# Heavy- and Light-Chain Substitutions Against Mannose-1-phosphate Guanylyltransferase

## The target surface

The target is mannose-1-phosphate guanylyltransferase from an unclassified *Sarcina*, possibly one domain of it. The binder, an antibody Fv, covers a mixed surface: greasy patches on strands and a nearby loop, a run of acidic and polar residues beside them, and a helix along one edge. All structures and outcomes here are computed from predicted interfaces; none has been measured.

Target sequence: MNNKRDRQKQLKYIELKTGWNDNGPAWIGFVRESHSGRMVYFNNHAFIRHSGEYSNYIDVESQEEYWISGVKKNGEDRHWAGGGIITIDKKAVNLYLSITGMKELPKSRYRIESIKDVFPVERINGVLNGKNIASKKENI

Starting Fv: VH: EVQLQQSGAELVKPGASVKLSCTSSGFTSNGYSFQWVKQRPEEGLEWIGRINIEHRLTKYDPKFQGKATITVDTSSNTAYLQLNSLTSEDTALYYCTRILLIGGVIFEYWGQGTLVTVSA VL: DIQMTQSPASLSASVGETVTITCRASGNVNGFLSWFQQKQGKSPQLLVYSTSNRVDGVPSRFSGSGSGTQYSLKINSLQPEDFGTYYCQHGLRAPTTFGGGTKLEIK

Modelled complex:
């Protein structure tokens, strides 16, 4: 079901865009995507794809802008002009080390936390697909 | 059940500053924002800005950059709006709002509004 | 930034009539559009969110529709309690601006 390739496709870098360069809170963890690919779910948040100058997703509940991408093999997921700790889900550490080739995570750049797999699909589907069209409720 | 209680009316002189408060009671959740809305007499609603309570991230309408400062005290569930360098254009009713999504149902809450009157 | 153009600015109608209020966004808001009702002397109240979802307790005579940049609120069979001012607001990204409002008055 979730072989290594499937898990690697689910592993994302998620950064809250604060407007203070690329120093916002950031995470590495496993996401769920909607069938259409328009929605990403992570850590009890739902994001919809959009075109922003520095962002490609918006949190549909807070309206905050995010950058969400696949993880980079060189471990430089945060933009070079930014800094700050990346919170990595404990479940993702071994896969991330394998992808990047690192022996261990530098404490200067990473914090390990257990991130609950809370993907609010039903909650958000009710918000986004509240039109009386049953097929839209199934996109998530 | 969720209520937003705003501070009382303000009568202030031009050039002064004022700080309005909005306290949320009842059920709350992470990840939502407090928002502030201005309504001048006989006019429409203007979105001022918001603060994300989880990260204290603020966003403002460009018209309010430098005029408004939004802060929050998460321990008391209180949001603040500070208005600087007041002029007669700032005479208005100021609302705070919150949006909560619980169990697939959206809830929106508005405070009662705080009247700010700028008069010499 | 996305600007909301709401029309008409005012509207006179009789009880029992059907009216439609429109909002046009300067950019695609992806269905993140809400409608509010404000009665004189009261705080605004959310009627419809995400284009067409009525808040619990809002009568079925209120219906929202639209997509992309074009959105409408339709009120069938107006009742006396429906008179007031209506606003749209997009919720896509900050600044989440309001339309200019539509004052609905009894004829």
């Amino acid at each position: 079901m979730n072989n290594k390739r499937d898990r690697q496709k689910q592993l994302k870098y998620i950064e809250l865009k604060t407007g203070w360069n690329d120093n916002g809170p950031a995470w590495i963890g496993f996401v769920r995507e909607s069938h259409s690919g328009r929605m990403v779910y992570f850590n009890n948040h739902a994001f919809i794809r959009h075109s922003g100058e520095y962002s490609n997703y918006i949190d549909v509940e807070s309206q905050e802008e995010y950058w969400i991408s696949g993880v980079k093999k060189n471990g430089e997921d945060r933009h070079w002009a930014g800094g700050g700790i990346i919170t990595i889900d404990k479940k993702a550490v071994n896969l991330y080390l394998s992808i990047t080739g690192m022996k261990e995570l530098p404490k200067s750049r990473y914090r390990i936390e257990s991130i609950k797999d809370v993907f609010p699909v039903e909650r958000i589907n009710g918000v986004l697909n509240g039109k009386n069209i049953a097929s839209k409720k199934e996109n998530i | 059940e969720v209520q937003l209680q705003q501070s009382g009316a303000e009568l202030v002189k031009p050039g002064a500053s004022v700080k309005l408060s909005c306290t949320s009671s009842g059920f709350t959740s992470n990840g939502y924002s407090f928002q502030w809305v201005k309504q001048r007499p006989e006019e429409g609603l203007e979105w001022i800005g918001r603060i994300n309570i989880e990260h204290r991230l603020t966003k403002y309408d460009p018209k309010f950059q430098g005029k408004a400062t939004i802060t929050v005290d998460t321990s008391s569930n209180t949001a603040y709006l500070q208005l600087n360098s007041l002029t007669s254009e700032d005479t208005a009713l100021y609302y705070c709002t919150r949006i909560l999504l619980i169990g697939g149902v959206i809830f929106e809450y508005w405070g009662q509004g705080t009247l700010v009157t700028v008069s010499a | 930034d996305i600007q909301m153009t709401q029309s008409p600015a005012s509207l006179s109608a009789s009880v029992g009539e059907t009216v439609t209020i429109t909002c046009r966004a300067s950019g695609n808001v992806n269905g993140f559009l809400s409608w509010f009702q404000q009665k004189q002397g009261k705080s605004p109240q959310l009627l419809v969110y995400s284009t067409s979802n009525r808040v619990d307790g809002v009568p079925s005579r209120f219906s929202g529709s639209g997509s992309g940049t074009q959105y409408s609120l339709k009120i069938n069979s107006l009742q006396p309690e429906d008179f007031g001012t209506y606003y749209c607001q997009h919720g896509l990204r900050a600044p989440t601006t309001f339309g200019g409002g539509t004052k609905l008055e009894i004829k």

Numbering runs sequentially along each chain as shown. In the starting model, the heavy chain reaches target Leu16, Pro25 and Trp27 through CDR-H2, and Glu61, Arg123 and Val127 through CDR-H3. The light chain covers Ile48, Ile58 and Val60, and meets the helix at Gly126 and Val127. Each variant below is built on the running best and compared with it.

## Heavy-chain Arg50→Glu / light-chain Asn30→His

Heavy-chain Arg50, in CDR-H2, forms a salt bridge with target Glu64, and its side chain hydrogen-bonds to the backbone of Ser62 and Gln63. Light-chain Asn30, in CDR-L1, has no lasting contact with the target. With both replaced, predicted affinity falls sharply, and the starting design remains the running best. The model gives no reliable placement for this variant, so its new contacts can't be read. One plausible factor is that Glu50 would bring negative charge towards acidic Glu64, but the pair leaves the contribution of His30 unknown.

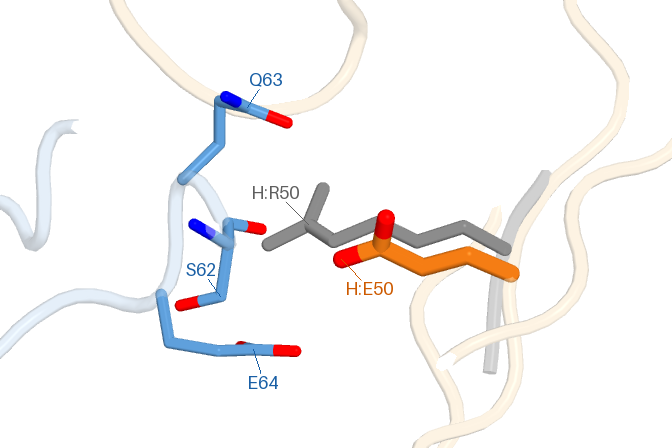
Heavy-chain Arg50→Glu laid onto the earlier design's pose, with the old side chain in gray, the new one in orange and target Ser62, Gln63 and Glu64 in blue. These views use one predicted model apiece and draw its polar contacts as dashes; the discussion ignores those that don't recur across predictions.

## Heavy-chain Leu101→Val / light-chain Asn30→Asp

Heavy-chain Leu101, in CDR-H3, lies against target Glu61, Arg123 and Val127. Light-chain Asn30 is still without a lasting contact. This pair is predicted to be strongly beneficial and becomes the running best. The binder settles into a shifted pose in which Val101 only grazes Val60, while the Asp30 side chain hydrogen-bonds to the backbone of Ser51. Light-chain Phe32 also gains contact with His50 and Ile58. The new polar contact may help, but the shift and the paired substitutions prevent any division of credit.

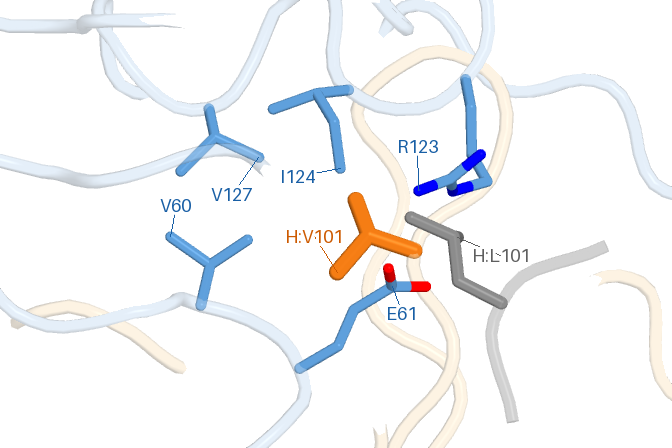
Heavy-chain Leu101→Val, with target Val60, Glu61, Arg123, Ile124 and Val127.

## Heavy-chain Leu57→Phe / heavy-chain Ile99→Arg

In the running best, heavy-chain Leu57 (CDR-H2) touches target Leu16, and heavy-chain Ile99 (CDR-H3) touches Gln63. Predicted affinity rises with the two substitutions together, and they are carried forward. Phe57 now reaches Leu16, Thr18 and Glu64. Arg99 stays against Gln63 and adds a side-chain hydrogen bond to the backbone of Glu61. The pose shifts again, bringing heavy-chain Lys59 into a salt bridge with Glu65. A larger aromatic and a longer polar side chain plausibly both suit this mixed surface, though neither is tested alone.

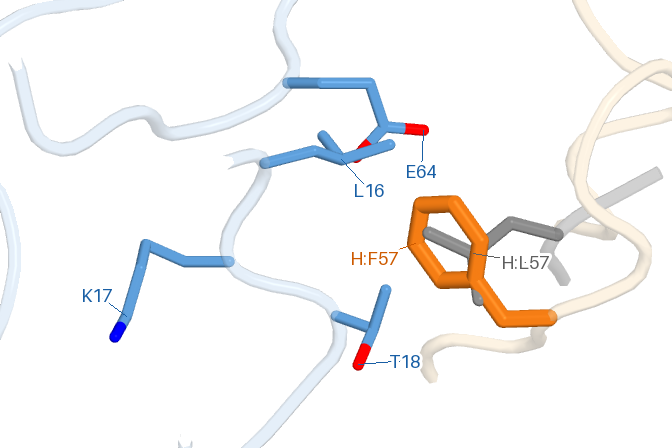
Heavy-chain Leu57→Phe, with target Leu16, Lys17, Thr18 and Glu64.

## Light-chain Gly31→Ile

Light-chain Gly31 sits in CDR-L1 beside Asp30 and makes no lasting contact with the target. Replacing it with Ile is predicted to be beneficial, and the variant becomes the running best. Ile31 rests against target Leu128. Since this is a single substitution, the gain belongs to it; the likely reason is that a greasy side chain now meets a greasy target residue where glycine offered none.

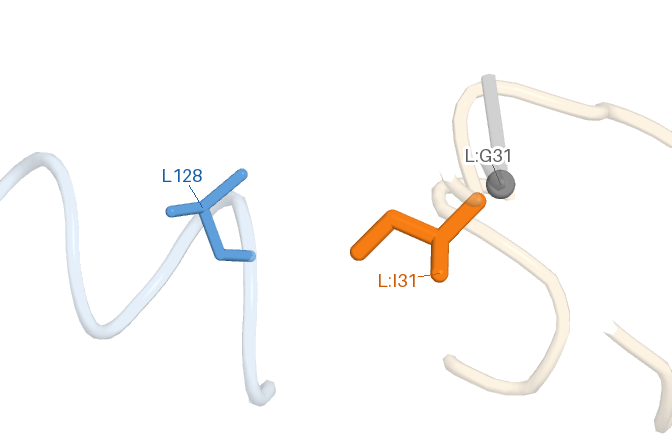
Light-chain Gly31→Ile, with target Leu128.

## Light-chain Gly91→Val

Light-chain Gly91, in CDR-L3, hydrogen-bonds through its own backbone to target Gln63. The substitution is predicted to be neutral, so the running best stands. Val91 lies against Gln63 instead, while the Arg99 hydrogen bond to Glu61 and the Ile31 contact with Leu128 disappear from the model. The new side-chain contact may offset some of what is lost.

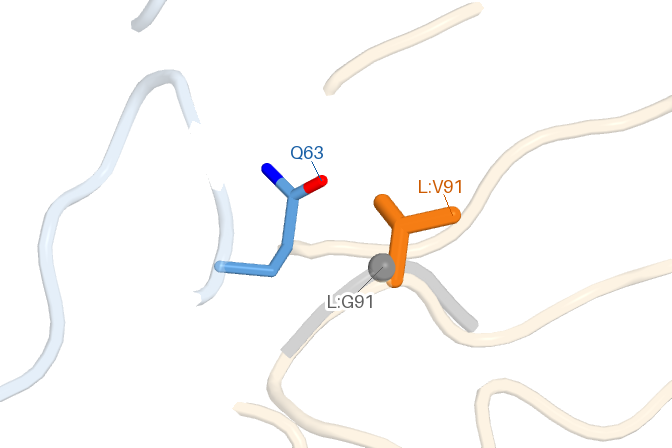
Light-chain Gly91→Val, with target Gln63.

## Heavy-chain Arg50→Gly

Heavy-chain Arg50 still bridges to target Glu64, and its side chain contacts Gln63 and hydrogen-bonds to that residue's backbone. Without that side chain, predicted affinity falls, and the running best is unchanged. Gly50 reaches nothing. Heavy-chain Asn52 moves against Glu64 and heavy-chain Glu54 hydrogen-bonds to His45, but these gains apparently don't compensate. Losing a positive charge opposite an acid is the likely cause.

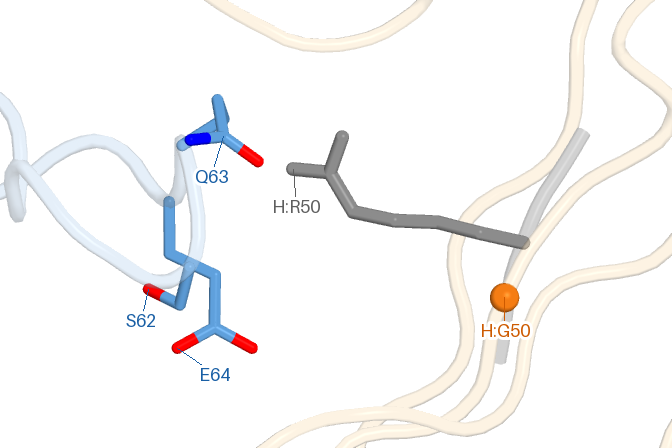
Heavy-chain Arg50→Gly, with target Ser62, Gln63 and Glu64.

## Heavy-chain Tyr32→Lys / light-chain Gly91→Ala

Heavy-chain Tyr32, in CDR-H1, hydrogen-bonds to target Glu61 and lies against Glu61 and Ser62. Light-chain Gly91 offers its backbone hydrogen bond to Gln63. Together the substitutions leave predicted affinity about level, and the running best is kept. Lys32 makes no lasting contact, whereas Ala91 preserves the backbone bond. The contacts don't explain why losing the tyrosine costs so little; a positive charge in an acidic neighborhood may soften the loss.

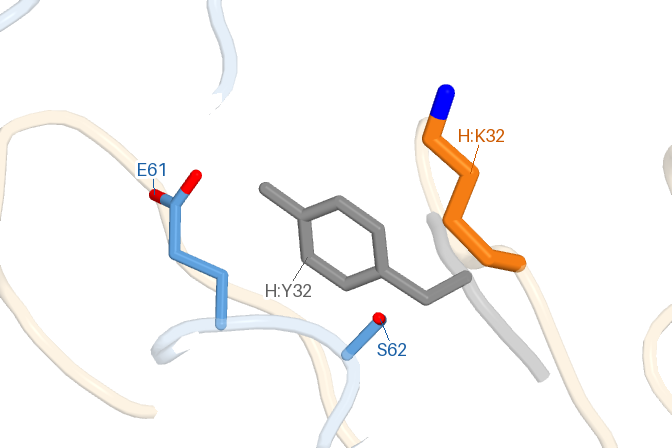
Heavy-chain Tyr32→Lys, with target Glu61 and Ser62.

## Light-chain Phe32→Gly

Light-chain Phe32, in CDR-L1, lies against target Ile48, Val60 and Leu128. Reducing it to glycine is predicted to be strongly deleterious, and the running best stays. Gly32 touches nothing, and the salt bridge between light-chain Asp30 and Arg38 is also lost. Ile31 picks up Ile48, which is evidently not enough. Removing a large greasy side chain from a greasy patch is the simplest explanation.

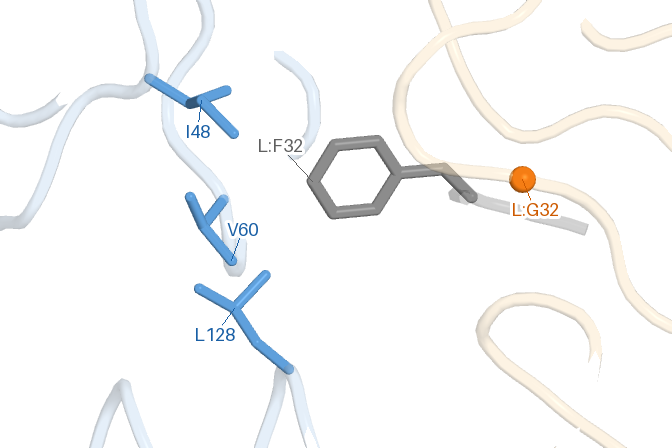
Light-chain Phe32→Gly, with target Ile48, Val60 and Leu128.

## Light-chain Phe32→Gln

The same phenylalanine, with its contacts to target Ile48, Val60 and Leu128, is now exchanged for a polar side chain. Predicted affinity again drops steeply, and the substitution is not carried forward. Gln32 only brushes Ile48, and the neighboring light-chain contacts with Leu128 go too. A polar amide is probably a poor match for these greasy residues.

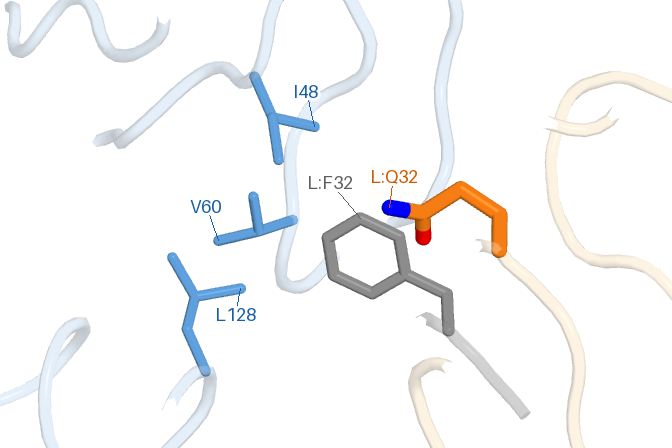
Light-chain Phe32→Gln, with target Ile48, Val60 and Leu128.

## Heavy-chain Arg99→His / light-chain Leu92→Ile

The heavy-chain Arg99 side chain hydrogen-bonds to the backbone of target Glu61. Light-chain Leu92, in CDR-L3, lies against His50 and Ile58. The combined change is predicted to be neutral, leaving the running best in place. His99 keeps the bond to Glu61 and touches Gln63; Ile92 keeps His50 but loses Ile58. Both replacements retain much of the original character, which may be why little changes.

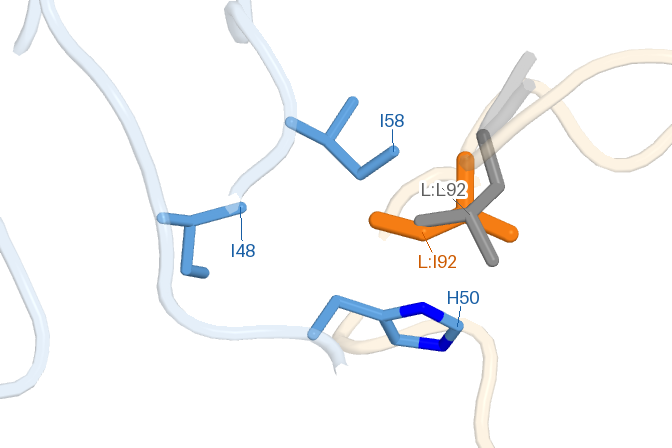
Light-chain Leu92→Ile, with target Ile48, His50 and Ile58.

## Light-chain Asp30→Thr

Light-chain Asp30 now forms a salt bridge with target Arg38 and lies against His50. Its replacement by threonine makes no appreciable difference to predicted affinity, and the running best holds. Thr30 merely skims Arg38 and Ile48. The salt bridge therefore seems to contribute little in this background, perhaps because neighboring contacts carry the region.

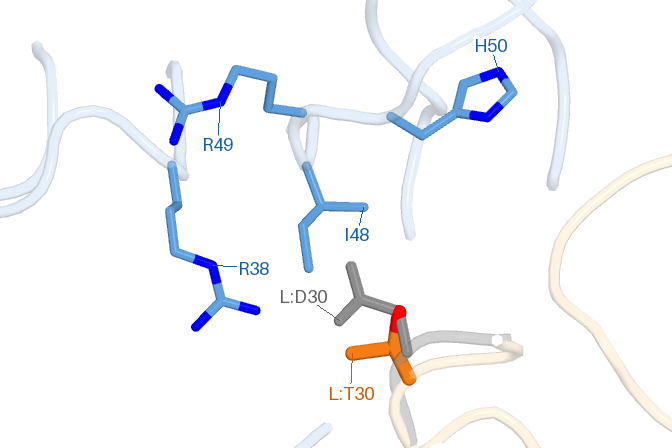
Light-chain Asp30→Thr, with target Arg38, Ile48, Arg49 and His50.

## Heavy-chain Phe57→Gln / light-chain Arg93→Met

Heavy-chain Phe57 covers target Leu16, Thr18 and Glu64. Light-chain Arg93, in CDR-L3, forms a salt bridge with Glu65, touches Ile58, and hydrogen-bonds through its side chain to the backbone of His50 and Ser51. The pair is predicted to be deleterious, and the running best remains. Gln57 retains only Thr18; Met93 still touches His50, Ile58 and Glu65 but cannot form the salt bridge. Lost aromatic bulk and lost charge could each contribute, and the pair doesn't separate them.

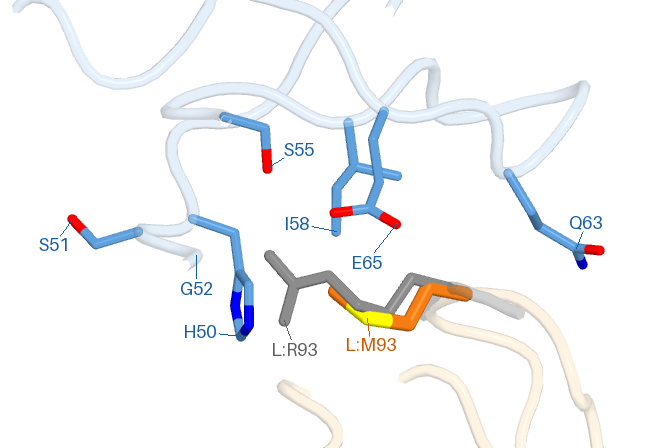
Light-chain Arg93→Met, with target His50, Ser51, Gly52, Ser55, Ile58, Gln63 and Glu65.

## Light-chain Ser50→Thr

The light-chain Ser50 side chain, in CDR-L2, hydrogen-bonds to the backbone of target Val127, and the residue touches Leu128. Threonine here is predicted to be neutral, so the running best is unchanged. Thr50 keeps the hydrogen bond but loses Leu128. Both residues carry a hydroxyl, the likely reason the exchange is tolerated.

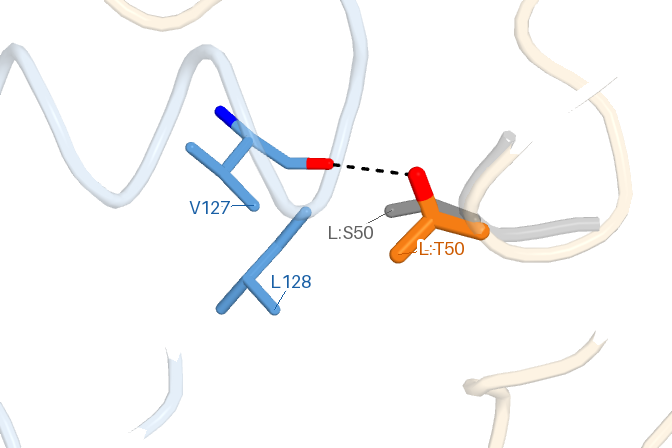
Light-chain Ser50→Thr, with target Val127 and Leu128.

## Light-chain Asp56→Tyr / light-chain Gly91→Pro

Light-chain Asp56, in CDR-L2, makes no lasting contact, while Gly91 supplies its backbone hydrogen bond to target Gln63. Predicted affinity falls with both replaced, and neither is adopted. Tyr56 just reaches Lys136, and Pro91 retains the backbone bond. Elsewhere, heavy-chain Arg50 loses its contact with Gln63 and light-chain Ile31 its contact with Leu128. Proline's rigidity might disturb the loop, but Tyr56 could equally be responsible.

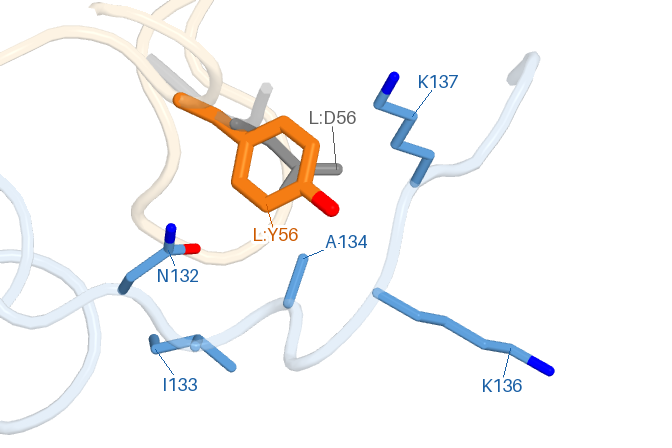
Light-chain Asp56→Tyr, with target Asn132, Ile133, Ala134, Lys136 and Lys137.

## Light-chain Asn28→Tyr / light-chain Phe32→Arg

Light-chain Asn28, in CDR-L1, hydrogen-bonds through its backbone to target His50; Phe32 covers Ile48, Val60 and Leu128. The double substitution is predicted to be severely deleterious, and the running best stands. Tyr28 has no lasting contact, and Arg32 swaps its greasy contacts for a side-chain hydrogen bond to the backbone of Val60. A charge among greasy residues is a likely problem, though Tyr28 may add to it.

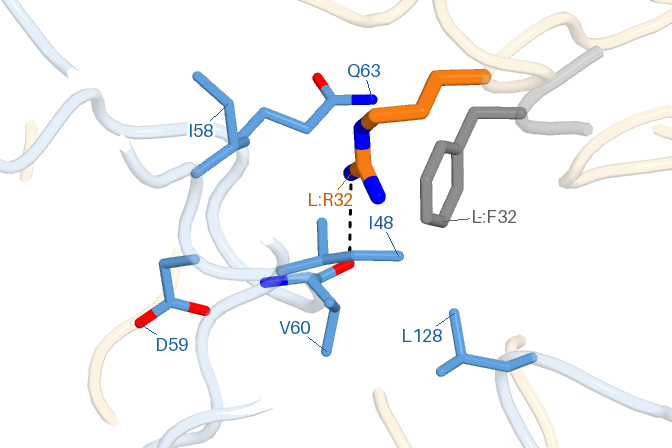
Light-chain Phe32→Arg, with target Ile48, Ile58, Asp59, Val60, Gln63 and Leu128.

## Light-chain Phe32→Tyr

Tyrosine is the closest relative of Phe32 tried here, keeping the ring that lies against target Ile48, Val60 and Leu128 but adding a hydroxyl. Even so, predicted affinity falls sharply, and the running best is retained. Tyr32 holds on to Ile48 alone, and light-chain Asn28 and Asp30 lose their contacts with His50. The added polar group probably fits poorly in greasy surroundings.

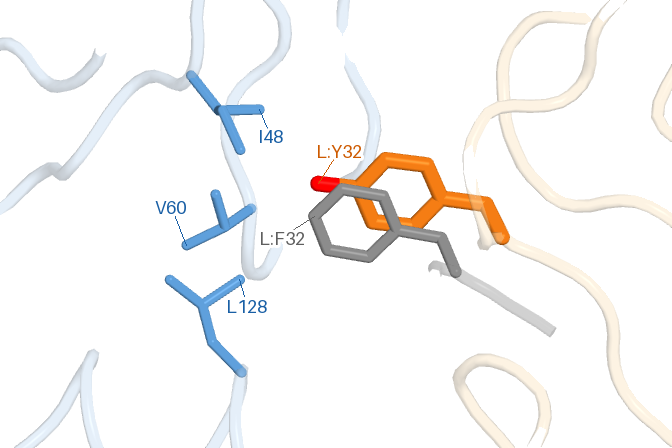
Light-chain Phe32→Tyr, with target Ile48, Val60 and Leu128.

## Light-chain Asp30→Asn / light-chain Asn53→Asp

Light-chain Asp30 pairs with target Arg38 and touches His50. The Asn53 side chain, in CDR-L2, hydrogen-bonds to the backbone of Val127, and the residue touches Gly130. Exchanged together, they are predicted to be strongly deleterious, and the running best is not replaced. The pose shifts: Asn30 hydrogen-bonds to the backbone of Ser51, while Asp53 finds no lasting contact. Since Asp30→Thr is neutral, suspicion falls on the new charge at 53, but that substitution is never isolated.

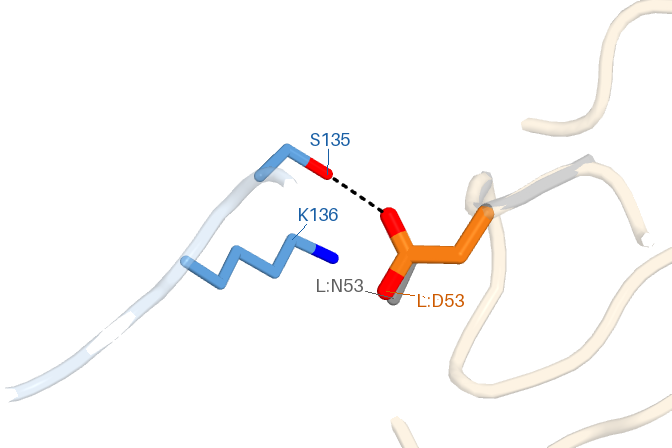
Light-chain Asn53→Asp, with the old binder laid onto the new pose and target Ser135 and Lys136 drawn.

## The overall best

The overall best is the variant that gained light-chain Gly31→Ile. It also carries heavy-chain Leu57→Phe, Ile99→Arg and Leu101→Val, and light-chain Asn30→Asp. Its predicted affinity is far above that of the starting Fv.

Final Fv: VH: EVQLQQSGAELVKPGASVKLSCTSSGFTSNGYSFQWVKQRPEEGLEWIGRINIEHRFTKYDPKFQGKATITVDTSSNTAYLQLNSLTSEDTALYYCTRRLVIGGVIFEYWGQGTLVTVSA VL: DIQMTQSPASLSASVGETVTITCRASGNVDIFLSWFQQKQGKSPQLLVYSTSNRVDGVPSRFSGSGSGTQYSLKINSLQPEDFGTYYCQHGLRAPTTFGGGTKLEIK

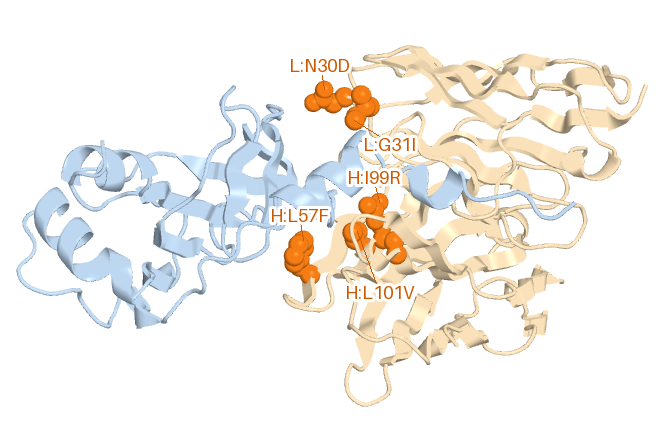
The whole final complex, with the target in pale blue, the binder in pale orange and the side chains that differ from the start as orange spheres.

## What this target wants from a binder

The predictions most clearly favor phenylalanine at light-chain 32, against target Ile48, Val60 and Leu128. Glycine, glutamine and even tyrosine each cost heavily there, and arginine does so in a pair. Nearby, a greasy residue at light-chain 31 is favored over glycine, with Leu128 within reach.

Heavy-chain 50 calls for a positive side chain facing Glu64: glycine is worse alone, and glutamate fares badly in a pair. Aromatic bulk at heavy-chain 57, over Leu16 and Thr18, and arginine at light-chain 93, near Glu65, look worth keeping, but the evidence comes only from paired substitutions. The same doubt covers asparagine at light-chain 53.

Other positions are more forgiving. Light-chain 50 accepts serine or threonine, light-chain 30 accepts aspartate or threonine, and light-chain 91 accepts glycine or valine, with alanine also tolerated in a pair. Arginine and histidine at heavy-chain 99 look interchangeable, again from a pair. Overall, the predictions favor avoiding polar or charged groups at light-chain 32 and negative charge opposite Glu64.